The target is ribonuclease P/MRP protein subunit POP5 from Tetraselmis, possibly a single domain of it: MVRFKNRYLVMELIWKDGKIDYSLDTGHVQTVLRASLEENYGAVALGLALTSLQVKYFDATTNLLIIRCNRSQVEQVWCSATLITQIDNRTVMARLVHLAGTLRCCQEAAVSFHRAASERLPPSLRHRADPNAEAAIMALSR

The starting design is a 64-residue minibinder: QEEEEEEREEAEKYMKELYDAVKKVKKTYPNGPGYEKIIKKLIKKLKEISEFFSYRFKKKKEEQ

Predicted complex (target, then binder):
């Protein structure tokens, strides 16, 4: 029996209107991601994904997104995330920042992205950066 | 000017990576449900990617 192995997609959400939606959370993103996977790859692919597919982290200020999935479905999940066109009727694109084979590599890439994205925030938005984001990223479970 | 060039270069690099991933999907699932639709959607997305990279930081310029 082959043991499942996880992969971690470190992704960035890029909004066409450039606005930050502070009400968006991991559950909402996960619902939209599951809908995209089912639409593009069918109910069987979604059913196979349910054991491993989870949005592990989302920061609305930096738009950092971390998705865990089964190694066997990485390409399906990446394509399904990229094909998301709207969340809450706002046009969006998800781009892959880093594909990690371990949680530790994922956390390192995510912290690096968070730091770079925080430095790029306009001055008017810098007070919105979560001061505990790095600790939250490092506290993630498998 | 320099920021726009860097955004274009980043977008081109990402488009190449996504195109390569699309080719892998094609090889892995040649007869899967909706494969042709997925490829068309990804190609359409590729055409829009540079526009999205341009929008990422447009707020800075307009607020000045």

The site spans a helical face of the target (E39 to Y41, and E75 to L83), neighbouring strands (I14, W15 and V92 to L96) and a loop from K16 to K19. The binder lays two helices across it. All structures and binding changes here are computed predictions, with no measurement to confirm them. Each variant is made from the running best and compared with it.

The first variant is I49→V/F57→Y, in the binder's second helix. I49 rests against target M93, while F57 has no lasting contact. The pair is predicted to be neutral and is not kept. V49 only grazes M93, Y57 finds no partner, and the binder repositions, losing contacts with target L96 and W78. A smaller side chain at 49 seems tolerable.

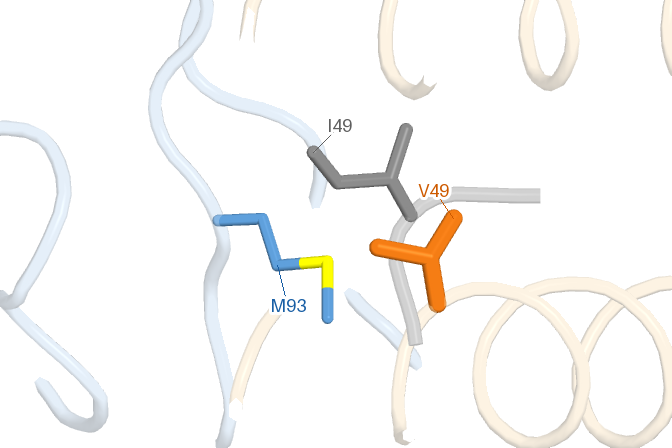
I49→V beside target M93, with the old side chain gray, the new one orange and the target blue. The close-ups each come from a single predicted structure, whose polar contacts are dashed; the discussion ignores those that don't recur across predictions.

E10→I, in the first helix, replaces a glutamate that forms a salt bridge with target R95. Computed binding goes up, and this becomes the running best. I10 has no stable partner, but the binder settles differently: its Y14 leaves target L96 to lie against M93 and hydrogen-bond to the A94 backbone. The gain may come from this rearrangement.

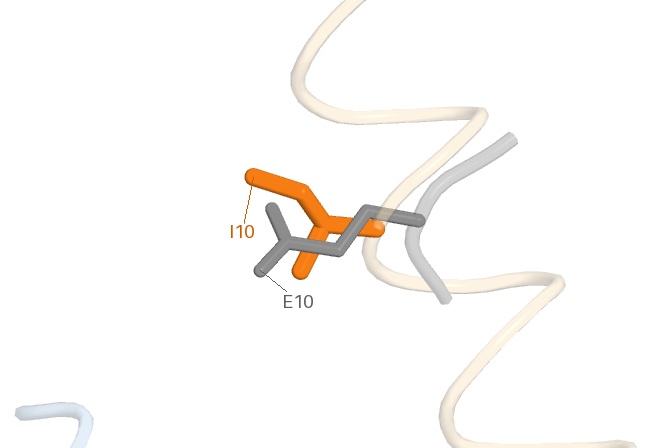
E10→I, with the old binder overlaid on the new pose and no target residue near enough to draw.

F52→L changes a second-helix ring nestled among target I14, W15, K16, T91, V92 and M93. The predicted effect is strongly negative, and the model can no longer place the binder reliably. Leucine is hydrophobic too, but probably cannot fill the space that the flat ring occupies.

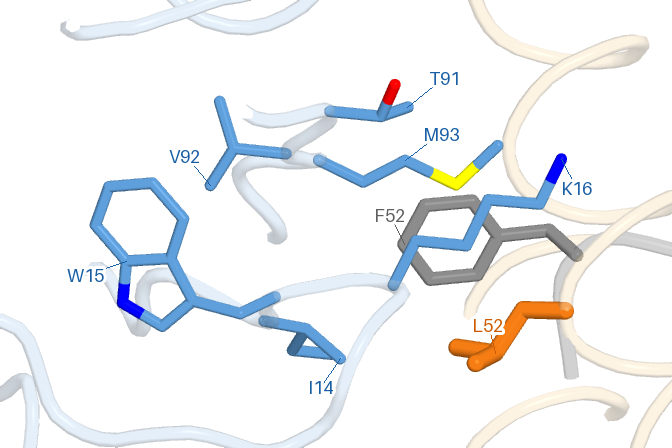
F52→L overlaid on the earlier pose, with target I14, W15, K16 and T91 to M93.

I49→Y returns to the isoleucine that leans on target M93. This variant is far less likely to bind, by the model, and its placement is uncertain. Since valine was tolerated, the likely problem is too little room for a large ring with a polar tip.

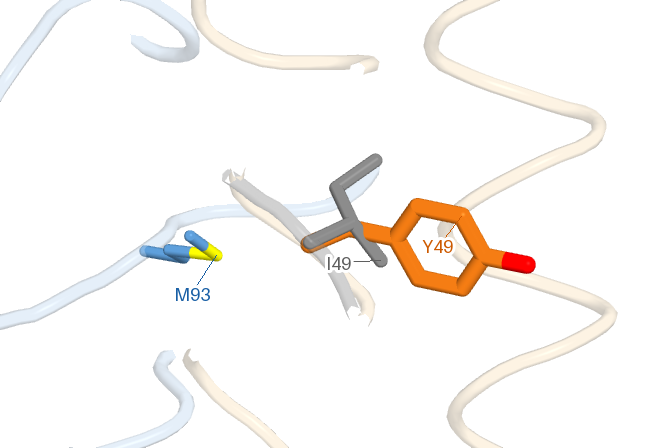
I49→Y next to target M93.

Y55→Q replaces a second-helix tyrosine lying along target K16. The mutation is predicted to be deleterious. Q55 still touches K16 and adds a hydrogen bond to it, but binder E51 loses its salt bridge to that lysine. A ring may hold the long lysine side chain in place better than a flexible amide does.

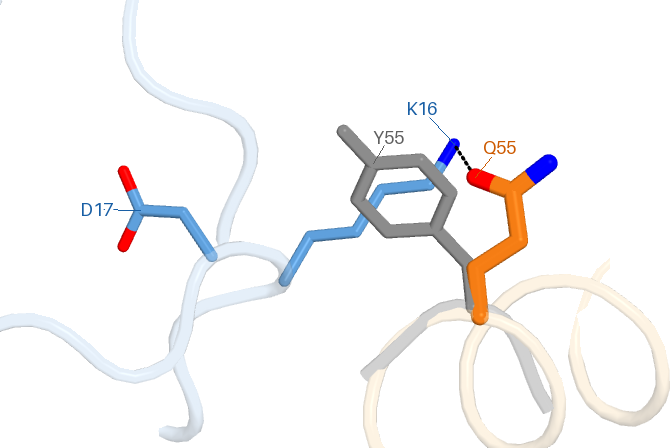
Y55→Q with target K16 and D17.

E6→H/K45→L alters both helices. E6 has no regular partner, while K45 contacts target T82 and M93 and hydrogen-bonds to the T82 backbone. The predicted effect is positive, and both mutations enter the running best. H6 lies against target R120 and hydrogen-bonds to it, L45 brushes T82, L83 and T85, and binder E17 now reaches target L96. The histidine contact and the removal of a charge from a fairly nonpolar patch could each help, but their shares cannot be separated.

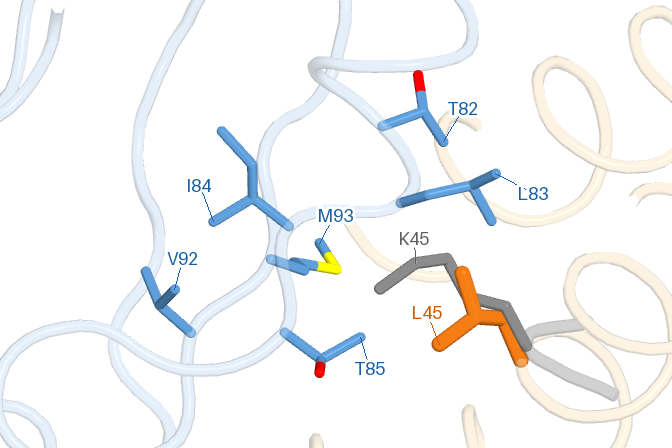
K45→L with target T82 to T85, V92 and M93.

E17→L/Y55→F comes next. In the first helix, E17 touches target R95 and L96, with a salt bridge to the former and a hydrogen bond to the latter's backbone; Y55 flanks target K16. Computed binding drops sharply, leaving no dependable model of the complex. Leucine can make neither of the glutamate's polar bonds, a plausible cause, though the loss of the tyrosine hydroxyl may also matter.

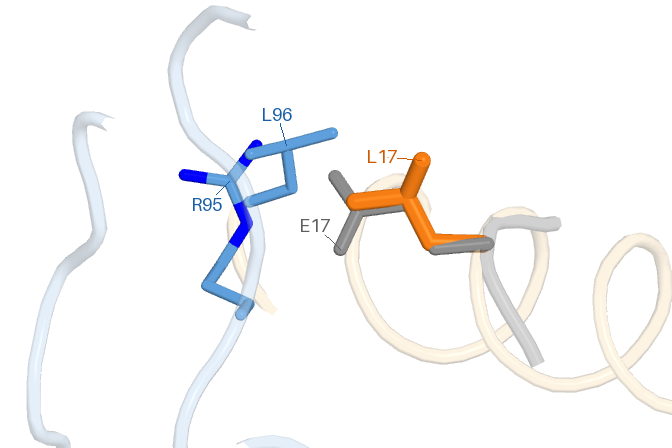
E17→L overlaid on the earlier pose, with target R95 and L96.

F52→Y adds a hydroxyl to the ring seated between target I14 to K16 and T91 to M93. It is predicted to be highly deleterious, with no trustworthy binding arrangement. Taken with the leucine result, this suggests a close-fitting pocket that needs the ring but cannot accommodate an extra polar atom.

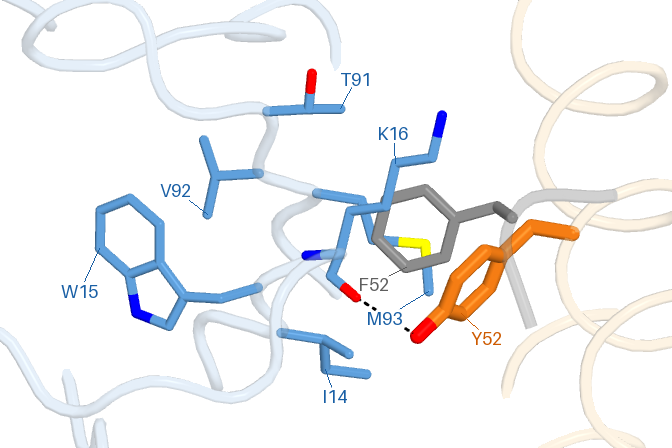
F52→Y among target I14, W15, K16 and T91 to M93.

L45→E changes the leucine in light contact with target T82, L83 and T85. By the model, the variant is much less likely to bind, and it does not dock convincingly. Lysine and leucine are both accommodated here, so the trouble is probably a carboxylate facing nonpolar groups and the backbone carbonyls that lysine could bond to.

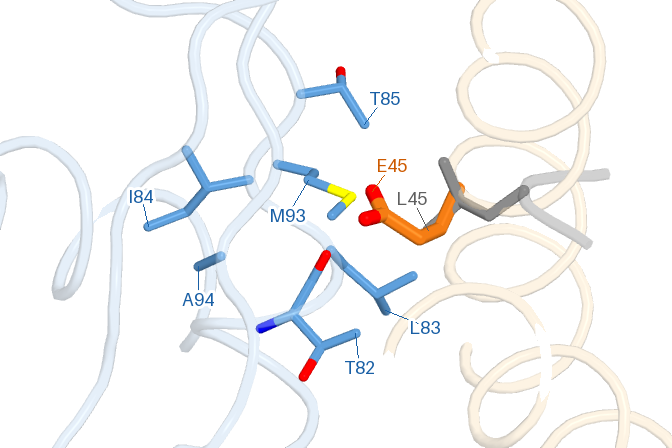
L45→E overlaid on the earlier pose, with target T82 to T85, M93 and A94.

F53→Y modifies the second-helix phenylalanine that covers target I14 and M93. The predicted effect is large and negative, and the binder's position becomes uncertain. The hydroxyl may be pressed against these hydrophobic residues with nothing to bond to.

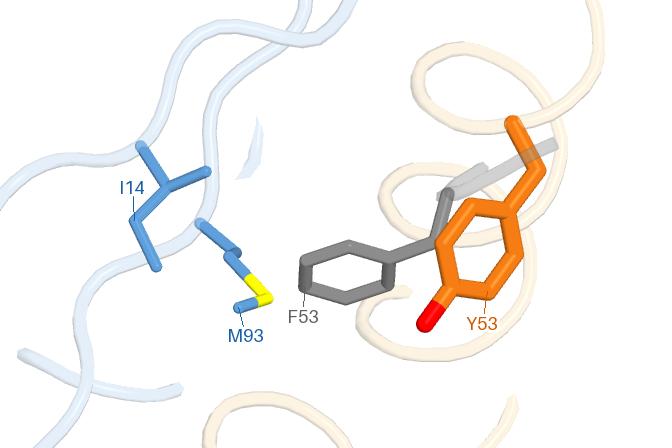
F53→Y overlaid on the earlier pose, with target I14 and M93.

In I10→T/R56→K, the isoleucine by now skims target I14, M93 and R95. R56, in the second helix, lies against target I14 and K16 and hydrogen-bonds to the W15 backbone. Computed binding falls steeply, and no reliable complex emerges. Lysine keeps the charge but lacks arginine's reach and flat bonding group, while threonine makes position 10 more polar. Either could be responsible.

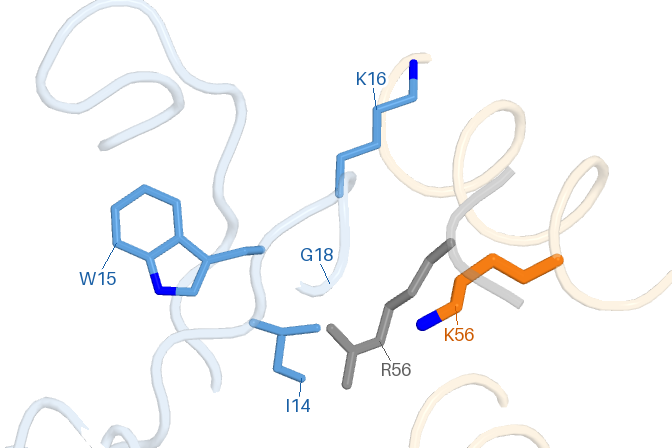
R56→K overlaid on the earlier pose, with target I14, W15, K16 and G18.

K41→Q replaces a second-helix lysine that hydrogen-bonds to target N40 and touches L83. The change is predicted to be neutral, so the lysine stays. Q41 meets both residues only lightly, while binder I38 gains contact with L83. The hydrogen bond appears dispensable, or is offset by that new contact.

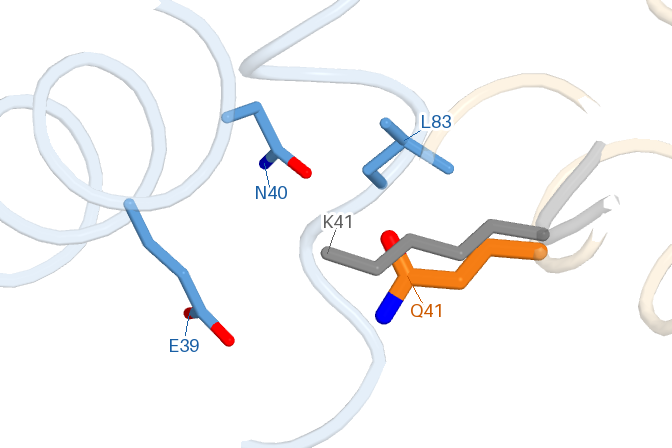
K41→Q with target E39, N40 and L83.

K59→Y, near the end of the second helix, changes a lysine resting on target D17. It is predicted to be strongly deleterious. Y59 touches D17 and K19, and binder I49 regains target M93, but binder K13 loses target R95 and R56 loses K16. Removing a positive charge beside an aspartate may contribute, though the contacts do not clearly explain so large a loss.

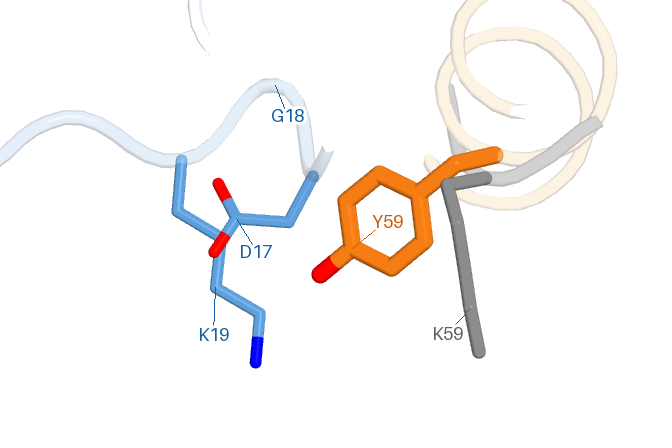
K59→Y with target D17, G18 and K19.

D20→I replaces a first-helix aspartate at the very edge of target W78. The variant is more likely to bind, by the model, and becomes the running best. I20 sits firmly against the tryptophan, and binder T28 gains a hydrogen bond to target E75. A branched hydrocarbon probably covers the indole ring better than a short, charged side chain can.

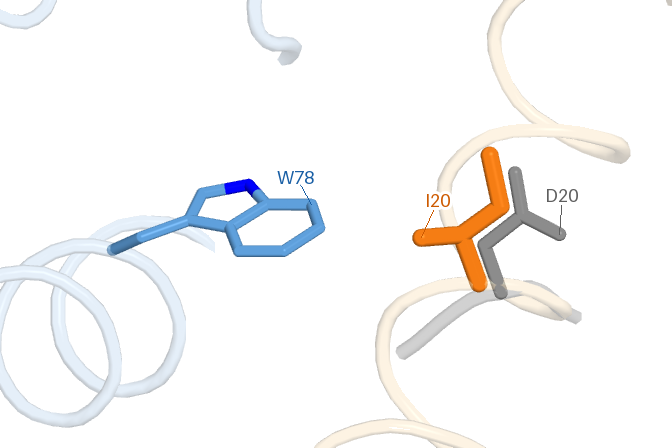
D20→I beside target W78.

K24→L, one turn along the same helix, changes a lysine that touches target E75 and W78 and forms a salt bridge with E75. The mutation is predicted to be beneficial and is carried forward. L24 keeps both contacts, although the salt bridge and the T28 hydrogen bond disappear. Extending the hydrophobic cover over W78 seems to be worth more than those polar bonds.

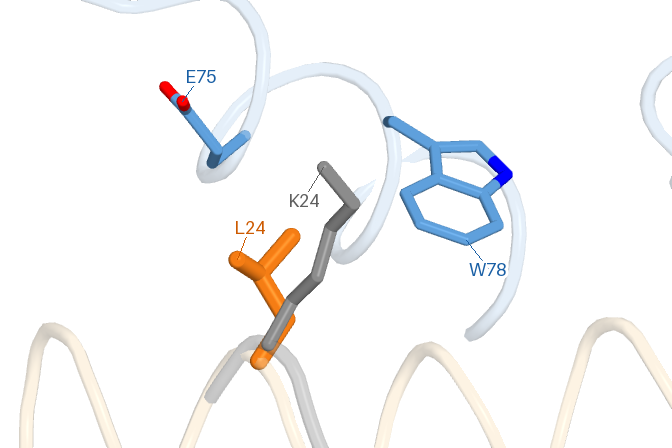
K24→L with target E75 and W78.

E17→H/I38→V changes the glutamate bonded to target R95 and L96, along with a second-helix isoleucine set against target N40 and Y41. Computed binding goes down. H17 gives up the salt bridge but keeps the L96 backbone bond, touches W78 and hydrogen-bonds to T82. V38 adds contacts with target C79 and L83, while binder Y29 loses target Y41. This variant alone cannot show which mutation carries the cost.

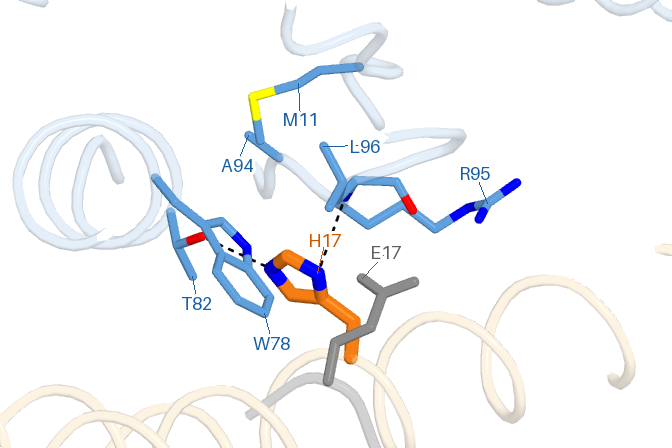
E17→H with target M11, W78, T82 and A94 to L96.

I38→V by itself shortens the isoleucine against target N40 and Y41. The predicted effect is strongly negative. V38 keeps those neighbours and adds L83, but binder Y29 again loses target Y41, so the extra carbon of isoleucine may support the fit in this corner. The valine is enough to account for the preceding loss, and H17 may even have softened it.

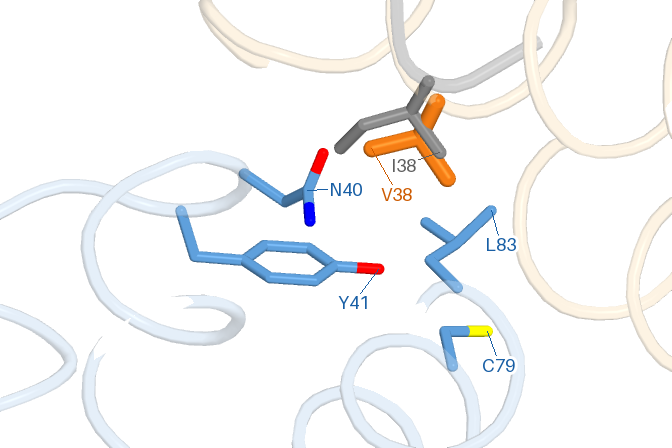
I38→V with target N40, Y41, C79 and L83.

Y55→H puts a different ring in place of the tyrosine alongside target K16. Computed binding is essentially unchanged, and the tyrosine is retained. H55 stays against K16 and hydrogen-bonds to its backbone. Set beside the glutamine result, this suggests that a polar aromatic ring suits the position.

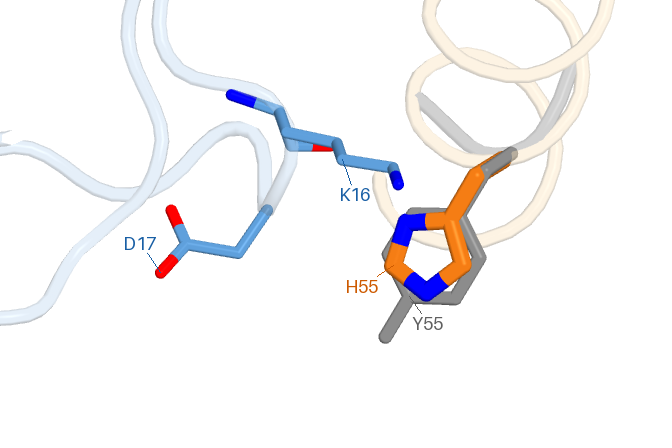
Y55→H with target K16 and D17.

The overall best design carries E6→H/E10→I/D20→I/K24→L/K45→L. It has a confidently modelled interface and is predicted to be far more likely to bind than the start: QEEEEHEREIAEKYMKELYIAVKLVKKTYPNGPGYEKIIKKLIKLLKEISEFFSYRFKKKKEEQ

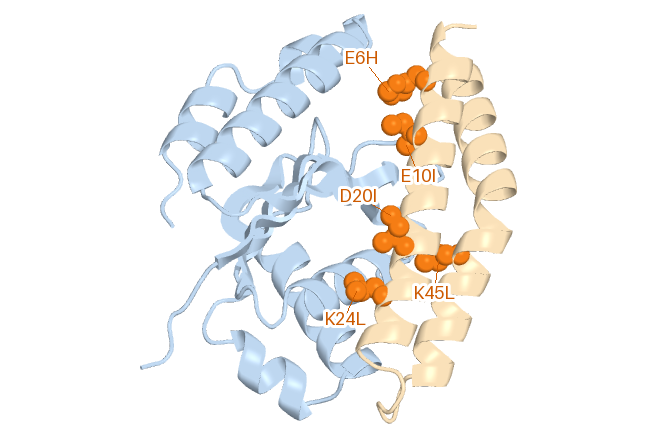
The final complex, with the target pale blue, the binder pale orange and the side chains that differ from the start as orange spheres.

On this target, the predictions favor closely fitted hydrophobic side chains at three places. Binder F52 and F53 cover the strand surface around target I14 and M93, and both are best left as phenylalanine. Binder I20 and L24 cover target W78, where they outperform the charged originals. Binder 38, against target N40 and Y41, favors isoleucine over valine.

Around these, the model favors a polar aromatic at binder 55 beside target K16 and lysine at 59 beside target D17. H6 with L45 is favored as a pair, and isoleucine is preferred to glutamate at 10. R56 and a hydrogen-bonding residue at 17 are worth keeping, though the evidence for both comes from paired mutations. Position 41 accepts lysine or glutamine.

The predictions argue against hydroxyls on the rings at 52 and 53, a smaller residue at 38 or 52, a bulky ring at 49 or 59, and a negative charge at 45. A salt bridge need not be preserved for its own sake, since computed binding rises when those at 10 and 24 are given up.